Side-chain swaps in a nanobody against molybdenum cofactor guanylyltransferase

The target is molybdenum cofactor guanylyltransferase from Alphaproteobacteria.

Target sequence: MNAAFGQLGNDKVLGCVLAGGQSRRMGGGDKGLLDLGGKTMLETVLGRLTPQLPNVILNANGNPDRFSHLEFPVVPDPVGDYAGPLAGILAGLTYANDHLPHVSHVLSVAADTPFFPTALVSRFCQAVPADRPVIALASSSDKLHPVFGLWPVELRSDLFQWLETGQTGKVLAFVDRHDSVEVSFDVDTKTGLDPFFNVNRPDDLDILRKALSPHTT

Starting nanobody, numbered sequentially along the chain: QVQLVESGGGSVQPGESLRLSCQASGRITSAIRMAWYRQAPGKQRELVARILYDGTTNYGDSAWGRFTISRDNTRNTVYLQMTSLNVEDTAVYYCNGKYLGPTPRNPSKDYWGRGTQVTVSS

Computed backbone of the complex, before any changes:
């Protein structure tokens, strides 16, 4: 009973964790390897994502051995200079096209957002039609989170050409060329934090660590 | 349905400035992009300026260096500041917005205002 609604199975989705965050672009260490209460941020992200998806890869440039303890494929950007998240999304689309013929969509996930919703995959799979390419993007608290998106593998060639012709690496400029839907998520009532709260500064880590504490005085 | 309402048009002399406003009935923070287009008599509608959700801006060739798109998310308003106007800028100016779709069956849509007339004459 596959009705005319979005009924994408999670077995058709590849998770792509964009592990080359802002720290890499600024010459610092990998943000995802920062400790968060006994586990790294990236370990926390993967622990949250893998129960939702059978297939997950990491997108990162440089020596993949720094992630070898995680035991996931590490896939570099397929194009030269990094111009934003679109290069990592293309890495996921290319990996799926080349290695996973049953996968029709890539779900991009940020490595700096360890408390993203546990319903992330199910909500995205319900949001897209099975029979045509539609991009889905996450939102919460009246903000878009374009790094959290569901991308049809069918769009791989268009994204490749977009980046090869020197077009902008801005996610929403590419999305503007295609059909898209919003997937809206509520604030987590247990933590009081937006589920897409991300780490950009050292103070943000302290906020997350405090949210993990059993209590305060 | 999103409604977009332009204002601030009028008649000015060459070299003068105008500021157009576009009031949206829906939140502009939910738009993929907001834009200004224009259409002169006998010509096709052309892009003047656009601003993406993340603040990235792009300008059409005729507007580059003279016009500035901006937004006020609190007022749900998009602006076009036009300077150094000349006769070739005479057109109806249209506000446009592209919003993410609410359901799988109704993906992203473009919405258009009715337009506001700008006339530059000596």

All structures and effects described here come from computation, and none has been measured by experiment.

In the first trial, R33Y+K98Y is predicted to make binding much weaker. The binder's Arg33 in CDR1 and Lys98 in CDR3 both form salt bridges with the target's helical Asp176, and Lys98 also hydrogen-bonds to the target backbone at Asp176 and His178. With tyrosines there, the binder cannot be placed reliably. Losing the positive charges is a likely cause, though the swaps cannot be judged separately. The starting design remains the incumbent.

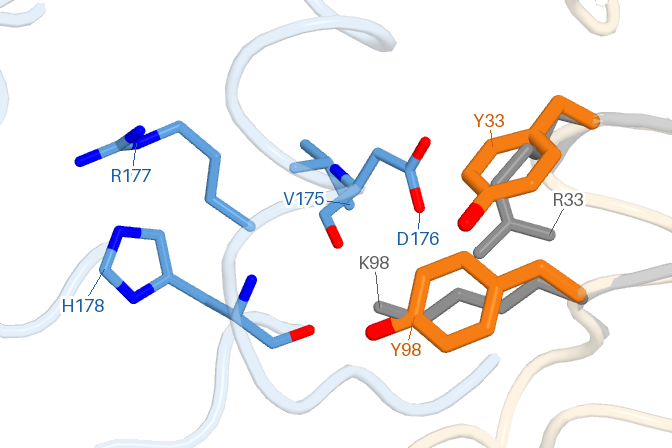
R33Y+K98Y laid onto the earlier pose near target Asp176 and His178, with old side chains gray, new ones orange and target residues blue. Dashes in these pictures mark polar contacts in a single prediction; only those that persist from model to model count as bonds in the text.

Introducing G101D sharply decreases predicted affinity. Gly101 in CDR3 pairs backbone to backbone with Ser180 and Glu182 on a target strand, whereas the aspartate variant has no dependable pose. Such close pairing may leave little room for a side chain, or need a backbone shape that glycine adopts easily. Glycine stays.

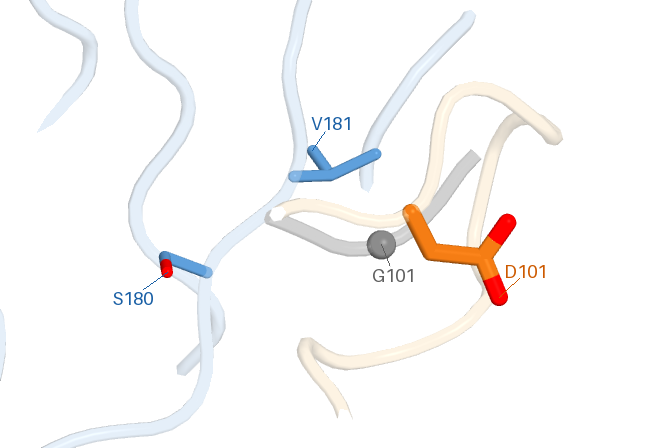
G101D beside target Ser180 and Val181.

P102S, also in CDR3, raises predicted affinity and joins the incumbent. The proline has no consistent target contact, and the serine only grazes the target's Val181 and Glu182. That contact explains little, but removing the proline ring may let the adjoining backbone settle against the strand.

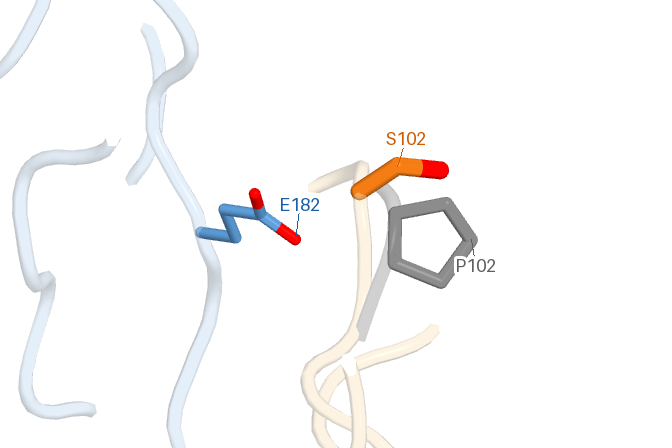
P102S near target Glu182.

According to the prediction, Y53F makes the binder far worse at holding the target. Tyr53 in CDR2 rests against the target's Leu144 and Leu172 and hydrogen-bonds to the Leu144 backbone. Phenylalanine keeps those hydrophobic contacts and adds target Lys143, but lacks the hydroxyl and loses the bond. That loss may contribute, although one swap cannot establish that the bond is essential. Tyrosine is retained.

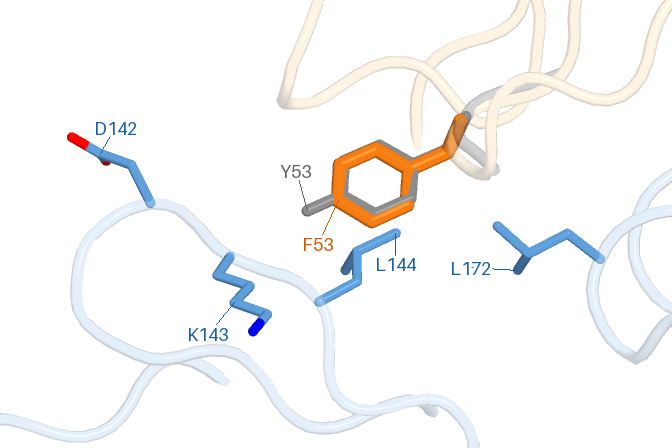
Y53F among target Lys143, Leu144 and Leu172.

After P104V, the binder is expected to lose affinity relative to the incumbent. Pro104 in CDR3 lies against the target's Ala127, Val128 and Pro129, with its backbone hydrogen-bonded to target Arg132. Valine keeps the nonpolar contacts and reaches target Phe5, while the binder's Lys98 gains contact with Asp176. However, the Arg132 bond disappears, which may be the cost, and the swap is dropped.

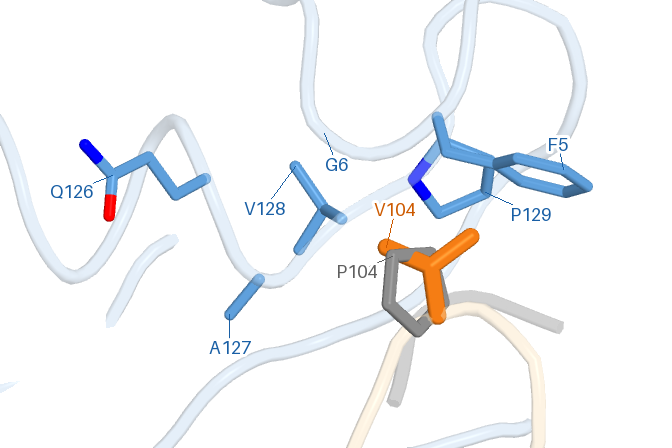
P104V beside target Phe5, Ala127, Val128 and Pro129.

The modelled effect of R105Q on binding is favorable, and it is carried forward. Arg105 in CDR3 leans on the target's Phe5, which glutamine only brushes, and the binder's Lys98 again gains contact with Asp176. These contacts do not clearly explain the gain. Removing a positive charge near the target's Arg132 is one possible benefit.

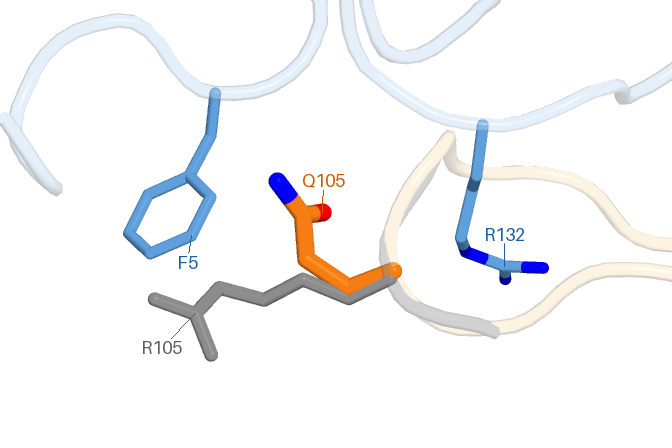
R105Q near target Phe5 and Arg132.

Y53V+L100T makes predicted binding much weaker and is discarded. The binder's Tyr53 and CDR3 Leu100 both contact target Leu144, and Leu100 also covers the strand from Ser180 to Glu182. The variant has no trustworthy pose. Two shorter, beta-branched side chains may leave this patch underfilled, but neither can be blamed alone.

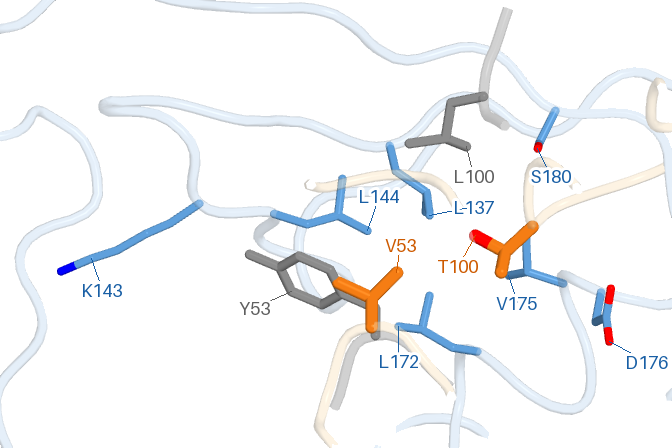
Y53V+L100T laid onto the earlier pose near target Leu144, Leu172 and Ser180.

Introducing D54W+Q105M greatly decreases computed affinity, so the incumbent stands. Asp54 in CDR2 lightly touches the target's Lys170 and Leu172, and Gln105 just reaches its Phe5. With both replaced by larger hydrophobic residues, no reliable complex emerges. Crowding by tryptophan is plausible, but the methionine could also be responsible.

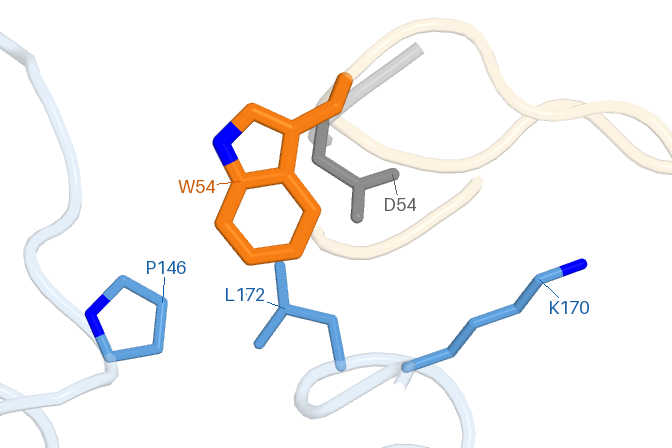
D54W near target Pro146, Lys170 and Leu172.

L52F raises predicted affinity and becomes part of the incumbent. Leu52 in CDR2 contacts only Ala173 on the target helix, while phenylalanine spreads across Leu172, Ala173 and Asp176. The broader nonpolar cover seems to outweigh the loss of the salt bridge between the binder's Arg50 and target Asp176.

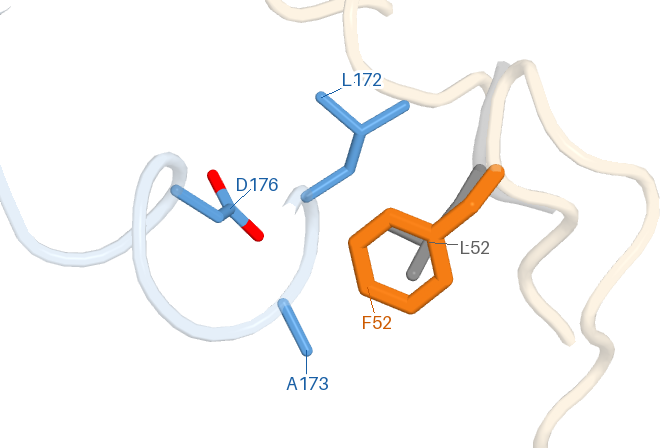
L52F against target Leu172, Ala173 and Asp176.

According to the prediction, T29S+A31V in CDR1 makes the binder better at holding the target, and both swaps are kept. Thr29 only skims the target's Asp142 and Leu144. Ser29 nestles against the loop from Asp142 to Leu144, hydrogen-bonding to Asp142 and Glu182. The binder's Ile28 also gains a backbone bond and packing with Asp142, and its Asp54 settles against target Leu172. In exchange, binder Arg27 leaves Asp142 and binder Ile32 leaves Asp176. Neither alanine nor valine at binder position 31 makes steady contact. The contacts suggest that the smaller serine lets CDR1 sit closer, but no variant separates the two swaps.

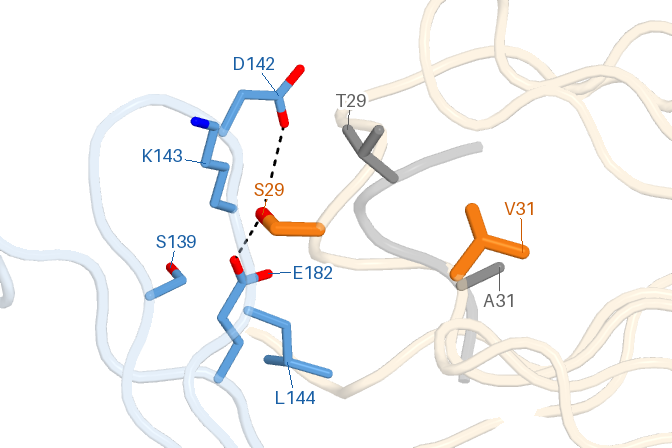
T29S+A31V near target Asp142, Lys143, Leu144 and Glu182.

After R27T+P104F, the binder is expected to roughly match the incumbent, which stays in place. Arg27 in CDR1 now forms a salt bridge with target Glu182, whereas threonine merely grazes Asp142, and the binder's Ile28 and Ser29 lose part of their grip. Phe104 trades the target's Gly6 for Val134 and preserves the backbone bond to Arg132 that valine lost. The binder's Ile32 and Arg33 also gain packing with Asp176. Gains and losses may cancel, so neither swap is shown to be neutral alone.

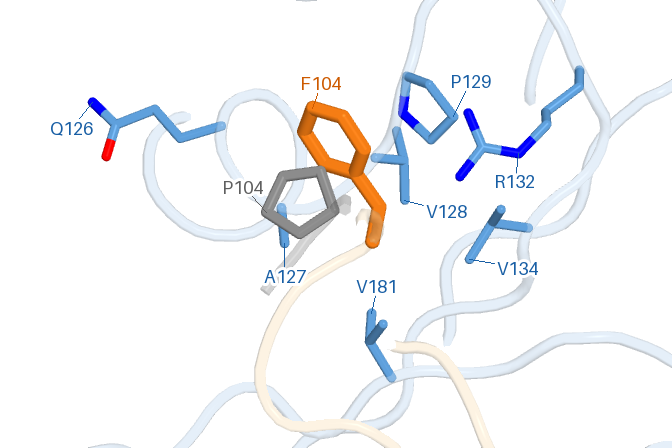
P104F near target Ala127, Val128, Pro129, Arg132 and Val134.

The predicted effect of S108T on binding is detrimental, and serine stays. Ser108 in CDR3 hydrogen-bonds to the target's Ser180 and to the His178 backbone. Threonine keeps the Ser180 bonds but loses the His178 bond and rests on Asp179 instead. Elsewhere, the binder's Ile32 and Pro107 gain contacts while Ile28, Ser29 and Asp54 lose some. The extra methyl may shift a closely fitted segment.

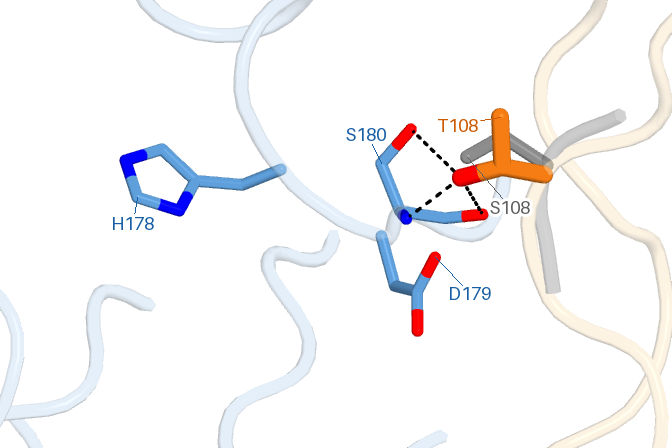
S108T beside target His178, Asp179 and Ser180.

Y53S+S108R makes modelled binding far weaker and is set aside. Ser53 loses the tyrosine's hold on target Leu144 and scarcely reaches Leu172. Arg108 replaces the serine's hydrogen bonds with glancing contacts, even with the target's acidic Asp176 and Asp179 nearby. The binder's Pro107 gains a backbone bond to Ser180, but CDR1 loosens from Asp142. Either swap could account for the drop, as one side chain looks too short and the other too long.

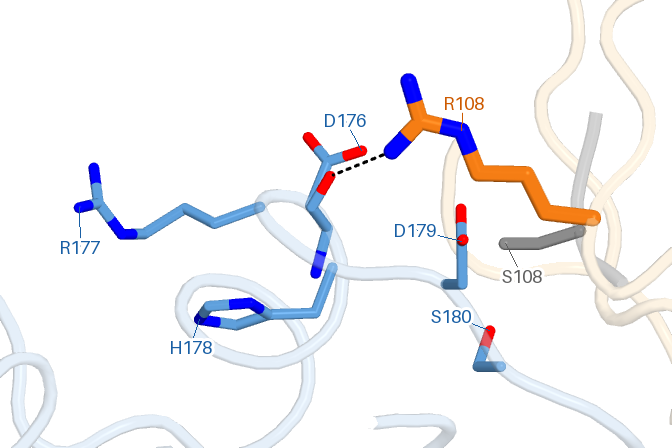
S108R near target Asp176, His178, Asp179 and Ser180.

Introducing Y53L leaves predicted affinity about unchanged, and the incumbent keeps tyrosine. Leucine still contacts the target's Leu144 but gives up both Leu172 and the backbone hydrogen bond. The bond is therefore dispensable here, and its loss alone is an incomplete account of Y53F. The contacts do not resolve the difference, and the two trials start from different incumbents, this one having Phe52 and Ser29 in place.

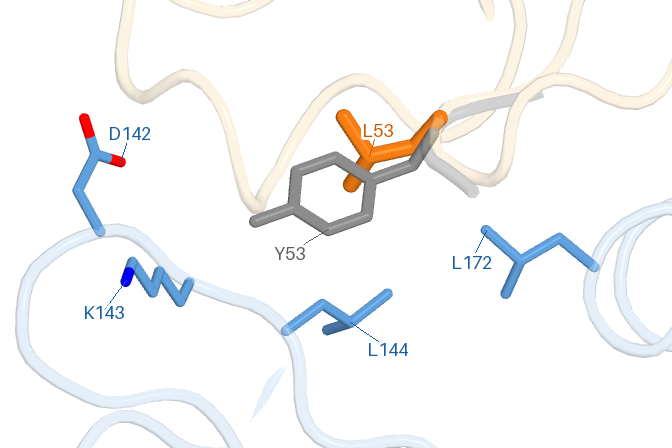
Y53L among target Lys143, Leu144 and Leu172.

D54Q lowers predicted affinity and is not kept. Aspartate and glutamine both lie against the target's Leu172, so the contacts offer no explanation. The aspartate's charge may suit the nearby target Lys170, although no salt bridge is modelled.

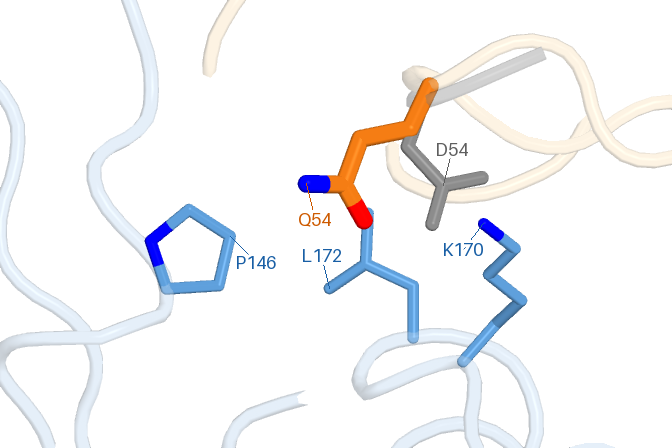
D54Q near target Lys170 and Leu172.

According to the prediction, G101K makes the binder much worse at holding the target, so glycine remains. Lysine retains the backbone bond to target Glu182 but loses the one to Ser180. The binder's Ser108 also loses some of its hold on Ser180, while its Arg33 gains packing with Asp176. Since aspartate and lysine both fare badly, space or backbone shape is a likelier constraint than charge.

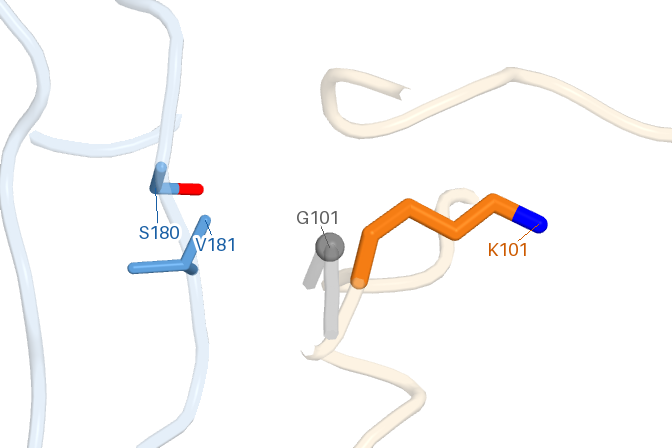
G101K beside target Ser180 and Val181.

The best design carries T29S+A31V+L52F+P102S+R105Q. It is predicted to bind far better than the starting nanobody, with a confidently modelled interface.

Final sequence: QVQLVESGGGSVQPGESLRLSCQASGRISSVIRMAWYRQAPGKQRELVARIFYDGTTNYGDSAWGRFTISRDNTRNTVYLQMTSLNVEDTAVYYCNGKYLGSTPQNPSKDYWGRGTQVTVSS

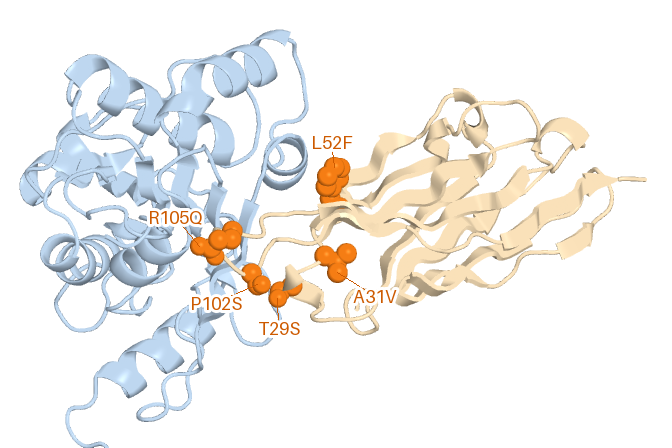
The final complex, with the target pale blue, the binder pale orange and side chains that differ from the start shown as orange spheres.

The predictions favor a binder that fits closely along the target's Ser180 to Glu182 strand. In CDR3, that means glycine at 101 for backbone pairing, a small serine at 108 for hydrogen bonding, and Leu100 covering the strand and target Leu144. Larger residues at 101 or 108 are best avoided. Serine is preferred to proline at binder position 102, and glutamine to arginine at 105. At 104, the predictions favor a nonpolar residue, such as proline, that preserves the backbone bond to target Arg132.

On the target helix, the favored arrangement keeps the binder's positively charged Arg33 and Lys98 against Asp176 and lays an aromatic Phe52 across Leu172 and Ala173. Binder position 53 takes tyrosine, or leucine in the final background, against target Leu144. Phenylalanine there fares badly, as do the paired swaps that include valine or serine. Aspartate is preferred to glutamine at binder position 54. In CDR1, the predictions favor Ser29, tested only alongside Val31, with its small hydroxyl side chain hydrogen-bonding at the target's acidic Asp142 and Glu182.